A loop tyrosine, with a broad ring and a hydroxyl to offer, stands out in the largely helical binding site of this anti-sigma factor antagonist from Bdellovibrionales.

Target: MTKNIGIKIEDNGKAKVVSIEGLLDAPMASAVHERLYDVLEGDTSTLIFNLENLEYISSAGLRVLLYSAQKMQAKKGKTALCKLPKNVQRVLDISGLNTVFTIYPDVSEAIAAMA

Starting nanobody: EVQLVESGGGLVQPGGSLRLSCAASGFTFDVLQMSWVRQAPGKGLEWVSYIIPEFNLINYADSVKGRFTISRDNSKNTLYLQMNSLRAEDTASYYCARLIDDPPALFVWGQGTLVTVSS

Backbone model:
């Protein structure tokens, strides 16, 4: 994995904030899954995806987000999506997946609500 | 080539029922999200229902919950929407949709099937 593939994971108190940039296609979804392994298997209780710089999301991208949310729920944690670009929001709305995810306007609001 | 073909629409009276079908080809049907979306005349797209077998998720828009049922038959690569207790506001073109893994395309859609609920 190169360090510049558009995935950044940051600690923010009790939360992990995962920023994803560019195309969340099948290769990127695999990379996200690999980078999140320890977070999902560990003690993290709150997982926040910052999608501000996401240009595109495929079915594989949505599946890795769903998988992450399901893993977090299984260990009684919480997952949110933040700062969705207009085109990503439209994909969620048309597919109905906005009913699955908790969505906040930004990371600060998500942390405040989920702390 | 991925293709979706909807059928089963028609004219029906309020309170009636229809079953829509969506025949799929060109992909493995069994784990992927499939959705029904509708567009009333002169209106935007409205999500109706999805089924996501990988995560055991089925859900419906509030406007159809309790009246519509999504299902699928993997042996026939076919998605269904059973519509009961139809109302005039259900009049729309109904589309099945699948998200694609390959950029730049986001969705594959069928041509739609028209449902008209009218006395």
């Amino acid at each position: 994995m190169t360090k510049n593939i558009g995935i950044k994971i940051e600690d923010n108190g009790k939360a992990k904030v995962v920023s994803i940039e560019g195309l969340l296609d099948a290769p990127m979804a695999s990379a996200v899954h690999e980078r999140l392994y320890d977070v999902l298997e560990g003690d993290t209780s709150t997982l926040i995806f910052n999608l501000e710089n996401l240009e595109y999301i495929s079915s594989a991208g949505l599946r890795v987000l769903l998988y992450s949310a399901q893993k977090m729920q299984a260990k009684k944690g919480k997952t949110a999506l933040c700062k969705l670009p207009k085109n990503v929001q439209r994909v969620l709305d048309i597919s109905g997946l906005n009913t699955v995810f908790t969505i906040y306007p930004d990371v600060s609001e998500a942390i405040a609500a989920m702390a | 080539e991925v293709q979706l073909v909807e059928s089963g629409g028609g004219l029906v009276q309020p309170g009636g029922s229809l079953r829509l079908s969506c025949a799929a080809s060109g992909f493995t049907f069994d784990v992927l999200q499939m959705s029904w979306v509708r567009q009333a005349p002169g209106k935007g797209l409205e999500w109706v229902s999805y089924i996501i077998p990988e995560f055991n998720l089925i859900n419906y828009a509030d406007s159809v919950k309790g009246r519509f049922t999504i299902s699928r038959d993997n042996s026939k690569n076919t998605l269904y929407l059973q519509m009961n207790s139809l109302r005039a506001e259900d009049t729309a073109s109904y589309y099945c949709a699948r998200l694609i893994d390959d950029p730049p395309a986001l969705f594959v859609w069928g041509q739609g099937t028209l449902v008209t609920v009218s006395s």

All structures and outcomes here are computed estimates of how well the surfaces fit, untested by experiment. Numbering runs sequentially along each chain, following no antibody scheme. Each round edits the parent sequence, the best design so far, and only a predicted gain is carried forward.

## Round 1: Y50F

Problem: Binder Y50, in CDR2, rests on target G96 and L97 and hydrogen-bonds to T99. What follows when Y50F removes its hydroxyl?

Solution: Predicted affinity rises, and Y50F joins the parent sequence. The ring keeps its packing and adds target V100, suggesting that this patch prefers a nonpolar partner.

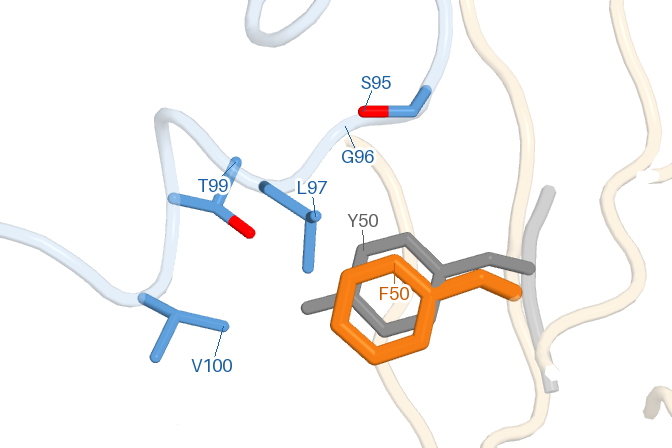
Y50F, with the old side chain gray, the new orange, and target G96, L97, T99 and V100 blue. Here and below, any dashes link polar atoms that lie close in one sampled model; the discussion ignores those that don't recur across predictions.

## Round 2: P103M

Problem: In CDR3, P103 lies against target Y56. How does the longer, flexible P103M fare?

Solution: Predicted affinity holds about level. Methionine reaches target L23 to D25 and Y56 to S58, but packing lost elsewhere may cancel the benefit.

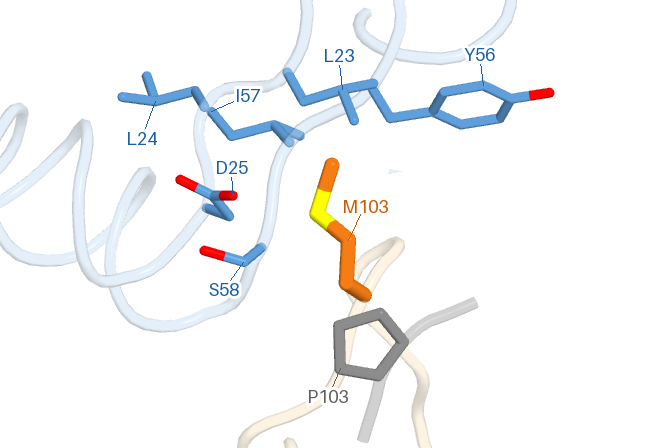
P103M beside target L23 to D25 and Y56 to S58.

## Round 3: D101G

Problem: CDR3's D101 touches and hydrogen-bonds to target S59. What if D101G removes the side chain?

Solution: The prediction hardly moves. Glycine's backbone and binder D102 both bond to target S59, probably compensating.

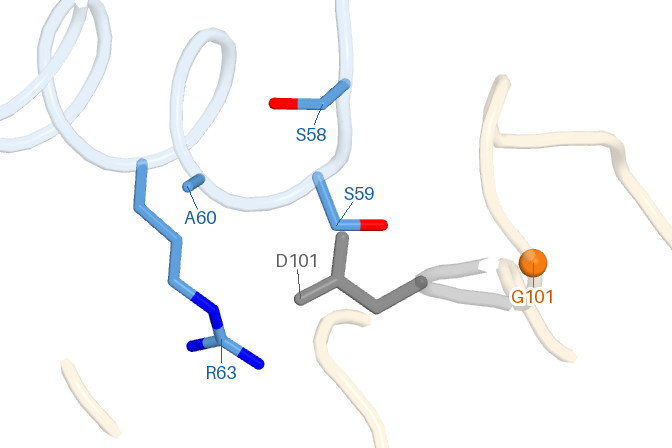
D101G near target S58, S59 and A60.

## Round 4: S35R, P104G, F107M

Problem: CDR1's S35 grazes target S95; in CDR3, P104 has no stable partner and F107 meets target V91 and S95. What do S35R, P104G and F107M do together?

Solution: Predicted affinity falls sharply. R35 bonds to the target's S95 backbone while binder Q33 and W47 release it, and M107 meets target I94. Arginine may crowd its neighbours, though no edit is isolated.

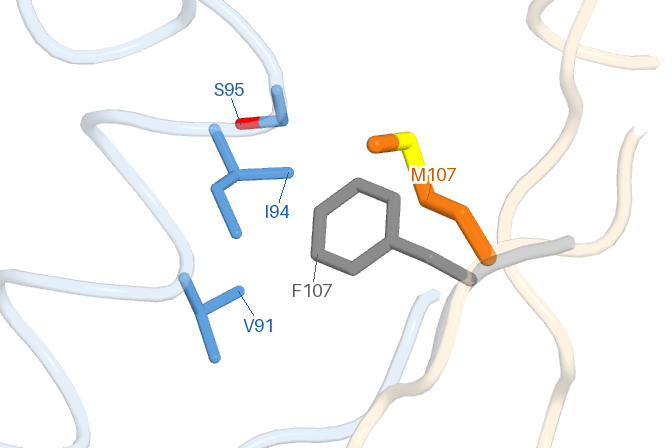
F107M beside target V91, I94 and S95.

## Round 5: L57S

Problem: CDR2's L57 only brushes target L66 and Q70. Does L57S matter?

Solution: It brings a predicted loss. Serine makes no lasting contact; leucine perhaps supports its loop or shelters the interface edge.

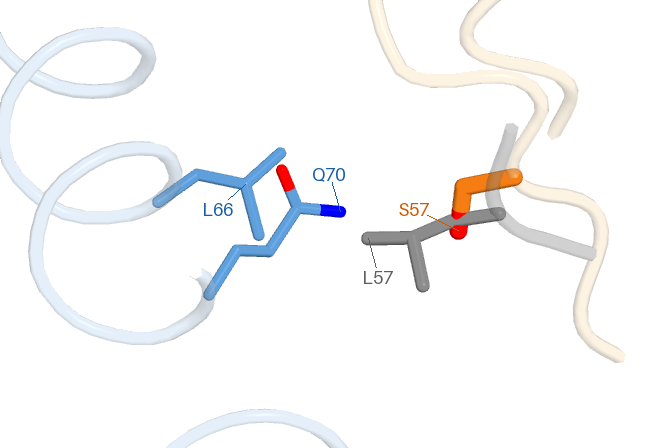
L57S near target L66 and Q70.

## Round 6: F55Y, L57A, P103D

Problem: CDR2's F55 nestles among target R63, L66, Y67 and Q70. Binder L57 skims that patch, and P103 touches target Y56. What comes of F55Y, L57A and P103D?

Solution: The predicted loss is large. Y55 trades target R63 for a bond to Y67's backbone, A57 is out of contact, and D103 still meets target Y56. Reduced nonpolar packing may contribute, but the edits cannot be separated.

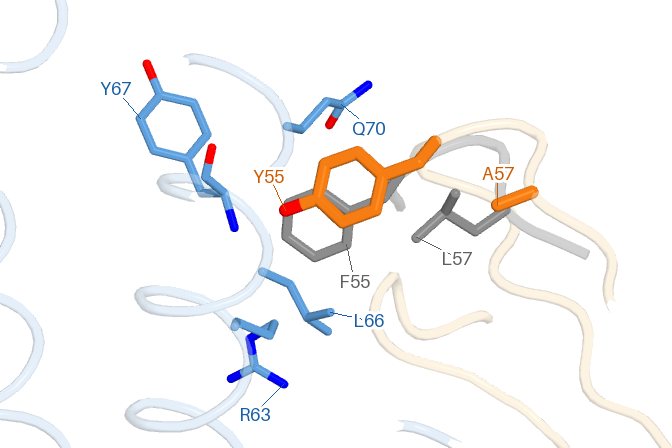
F55Y and L57A beside target R63, L66, Y67 and Q70.

## Round 7: F55D

Problem: What if F55D alone puts a carboxylate where the ring meets target R63, L66, Y67 and Q70?

Solution: Predicted affinity falls steeply. Aspartate retains only target Q70, and is probably too short and too costly to strip of water here.

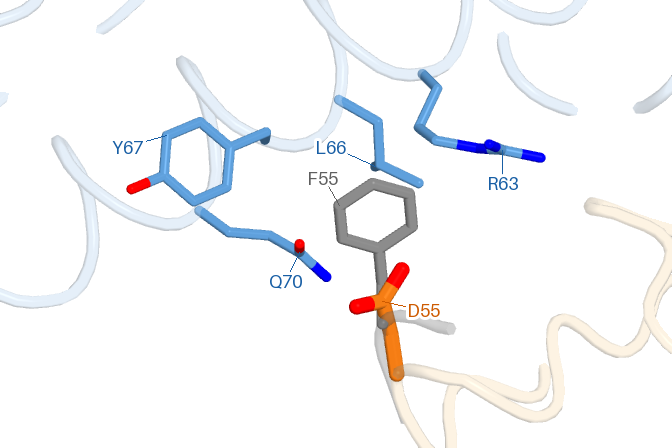
F55D facing target R63, L66, Y67 and Q70.

## Round 8: L32R, F55Y, L106F

Problem: CDR1's L32 touches target R63, binder F55 covers its helical patch, and CDR3's L106 meets target Y56 and V91. How do L32R, F55Y and L106F fare?

Solution: Together they give a predicted loss. R32 and F106 disengage, and Y55 keeps just target L66 and Q70. Any of these could be responsible.

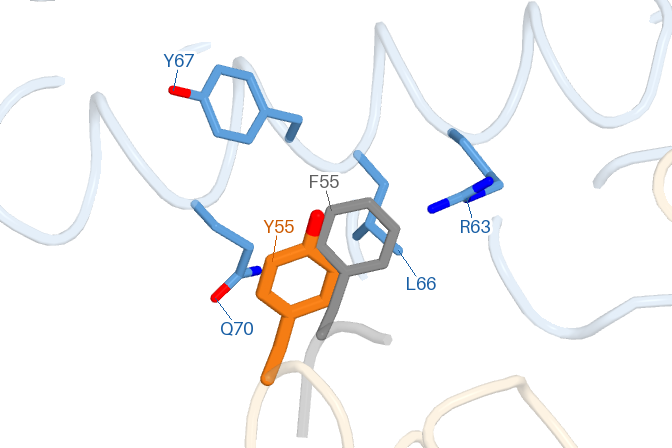
F55Y against target R63, L66, Y67 and Q70.

## Round 9: L32I

Problem: Binder L32 leans on target R63. What does shifting its branch point with L32I do?

Solution: Predicted affinity is essentially unchanged. Isoleucine drops the contact, which therefore seems dispensable.

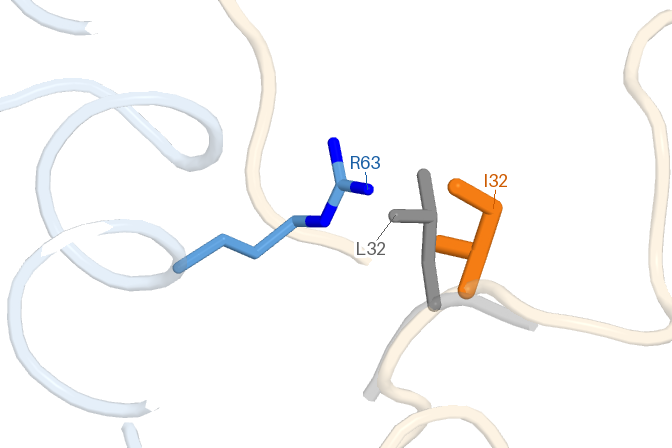
L32I near target R63.

## Round 10: F55N

Problem: F55N offers a neutral amide in place of the ring spanning target R63 to Q70. What happens?

Solution: Predicted affinity falls. Asparagine touches target L66 and hydrogen-bonds to Q70, but loses R63 and Y67. An extra polar bond apparently cannot replace broad packing.

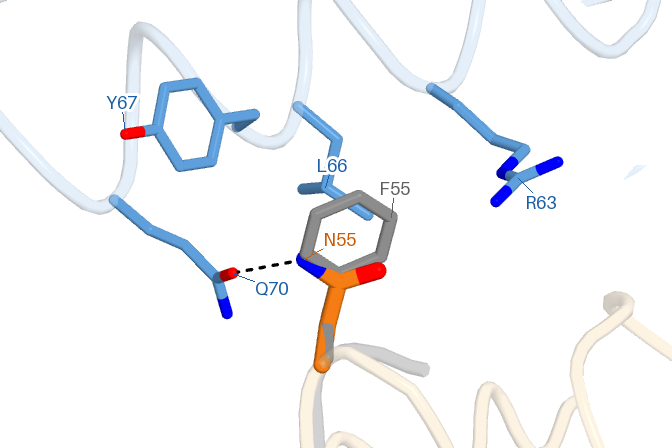
F55N beside target R63, L66, Y67 and Q70.

## Round 11: I100T

Problem: CDR3's I100 scarcely reaches target S59. What does the smaller, polar I100T bring?

Solution: A predicted gain puts it in the parent sequence. T100 pairs backbone to backbone with target S59, and binder A105 regains a bond to target Y56, suggesting a better-seated loop.

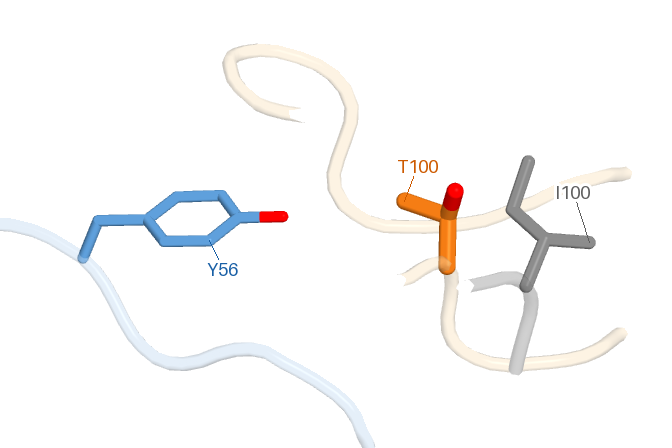
I100T with target Y56.

## Round 12: I52V, F55T, N59D

Problem: In CDR2, I52 grazes target L66 and L97, F55 covers its usual patch, and N59 bonds to target T99. What follows I52V, F55T and N59D?

Solution: A large predicted loss results. V52 meets target L66 and D59 keeps its bond, but T55 holds only target Q70. Rounds 7 and 10 make the missing ring the likeliest cause.

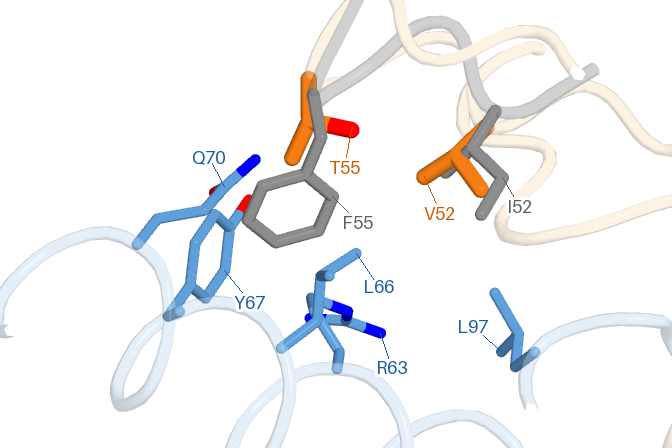
F55T and I52V among target R63, L66, Y67, Q70 and L97.

## Round 13: F50Y

Problem: Binder F50 sits on target G96, L97 and V100. What if F50Y restores the hydroxyl now?

Solution: Predicted affinity falls, although tyrosine keeps all three contacts and bonds to target T99. The hydroxyl may unsettle its surroundings, since binder Q33 loses its bond to target S95.

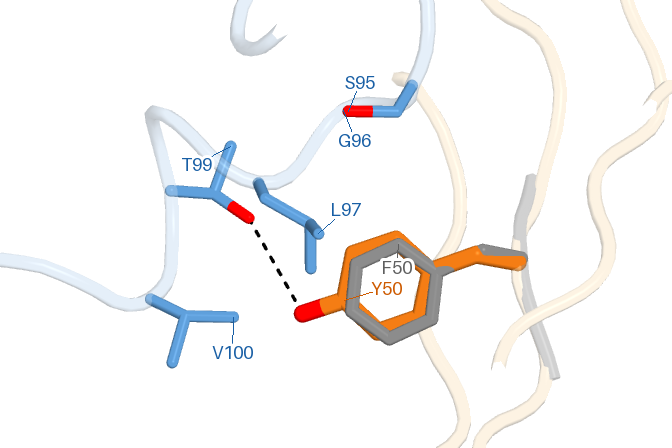
F50Y beside target G96, L97, T99 and V100.

## Round 14: P103D

Problem: Binder P103 rests against target Y56. How does P103D fare alone?

Solution: The result is a predicted loss. Aspartate touches target D25, Y56 and S58, so like charges may repel. Losing proline seems less important, given that methionine is tolerated.

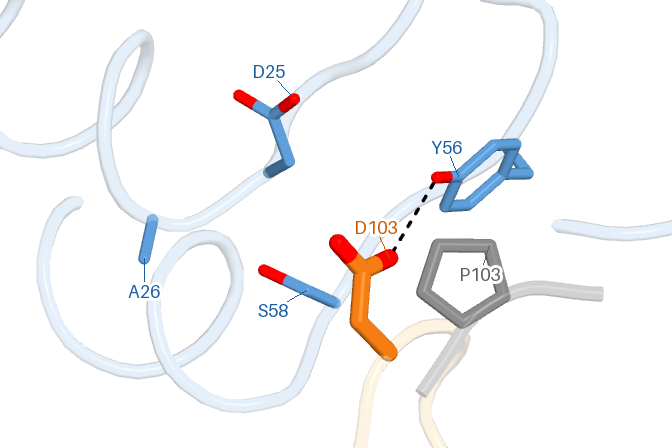
P103D near target D25, Y56 and S58.

## Round 15: A105V

Problem: CDR3's A105 bonds through its backbone to target Y56. What does the added bulk of A105V do?

Solution: Predicted affinity falls. Valine finds no stable partner and neighbouring binder residues lose contacts with target S58 and S59, as though the loop is displaced.

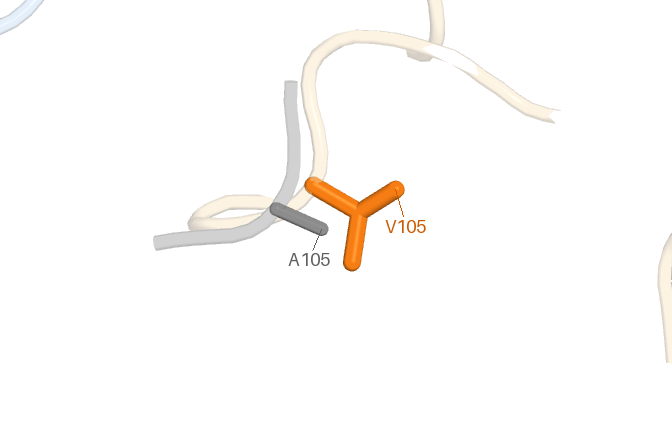
A105V, with no target residue near enough to draw.

## Round 16: E54K

Problem: CDR2's E54 forms a salt bridge with target R63. What if E54K reverses the charge?

Solution: A predicted loss follows. Lysine stays clear, probably repelled, and a new bridge from binder D101 to target R63 appears insufficient.

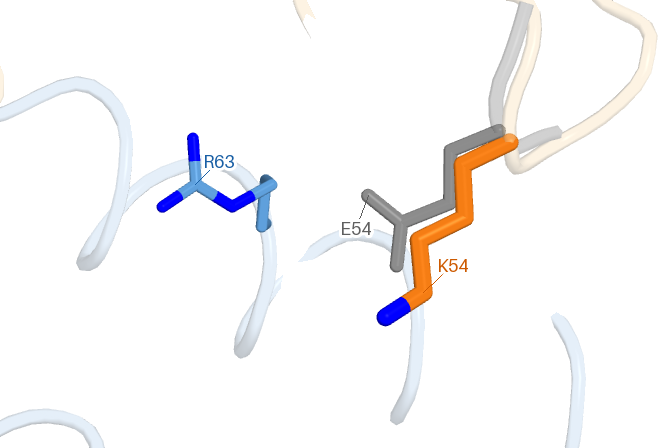
E54K near target R63.

## Round 17: P53Q, A105V, F107L

Problem: CDR2's P53 has no lasting contact, binder A105 bonds to target Y56, and F107 lies on target V91, I94 and S95. What do P53Q, A105V and F107L yield?

Solution: Predicted affinity rises, and all three enter the parent sequence. V105 pairs with the target's I57 backbone and nestles against I57, S58 and L62. L107 keeps target I94 and S95, Q53 stays free, and binder L32 gains target S59, L62 and L66. The smaller leucine may make room for valine, but credit belongs to the combination.

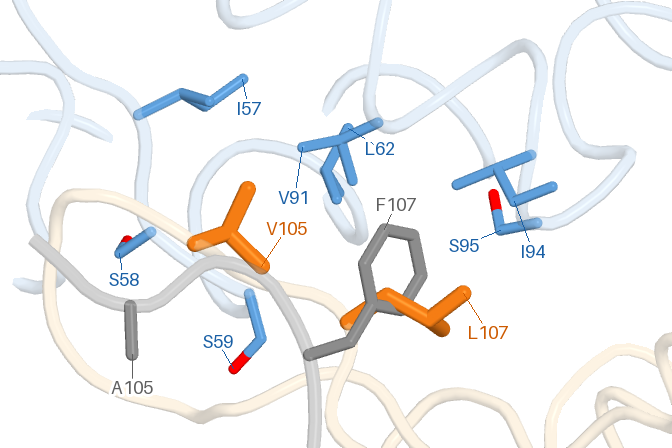
A105V and F107L near target I57, L62, I94 and S95, with the old binder overlaid on the new pose.

## Round 18: D30S, F50Y, V105I

Problem: CDR1's D30 brushes target R63, binder F50 covers target G96 and V100, and V105 meets target I57, S58 and L62. What about D30S, F50Y and V105I?

Solution: Predicted affinity falls. S30's backbone bonds to target R63, Y50 adds target L97 and T99, and I105 loses target S58. Round 13 casts suspicion on the hydroxyl, though the other edits may contribute.

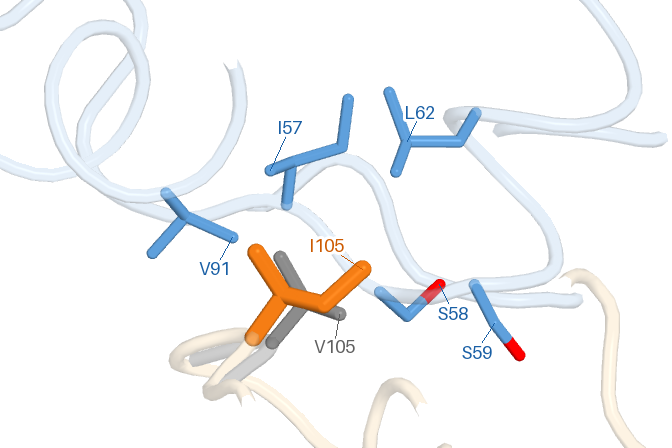
V105I beside target I57, S58, S59, L62 and V91.

## What the target wants

The best design comes from round 17 and carries Y50F, P53Q, I100T, A105V and F107L, a large predicted gain over the start.

Final nanobody: EVQLVESGGGLVQPGGSLRLSCAASGFTFDVLQMSWVRQAPGKGLEWVSFIIQEFNLINYADSVKGRFTISRDNSKNTLYLQMNSLRAEDTASYYCARLTDDPPVLLVWGQGTLVTVSS

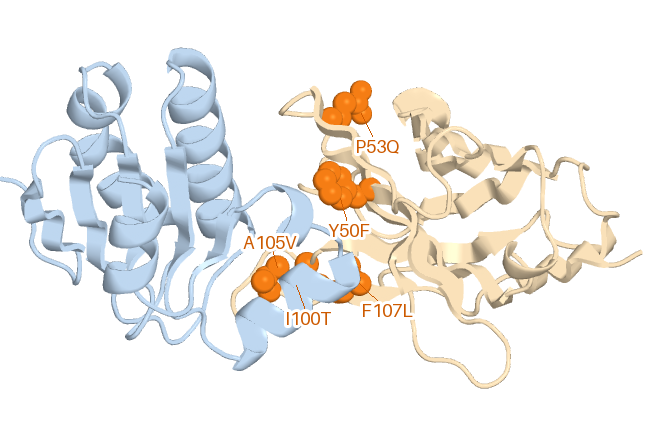
The final complex, target pale blue and binder pale orange, with side chains changed from the start as orange spheres.

The predictions favor two CDR2 phenylalanines: F55 across the target helix from R63 to Q70, and F50 over target G96 and V100. They also favor an acidic binder E54 opposite target R63, and leucine over serine at binder position 57. Binder Q33 and W47 supply hydrogen bonds to the target's S95 backbone.

In CDR3, they favor T100 and backbone pairing with target I57 and S59, with compact nonpolar V105 and L107 against target L62 and I94. That valine helps only in the company of P53Q and F107L.

On the binder, they disfavor small polar residues at 55, a hydroxyl on the ring at 50, lysine at 54 and aspartate at 103. An added hydrogen bond or a longer reach does not by itself ensure a predicted gain.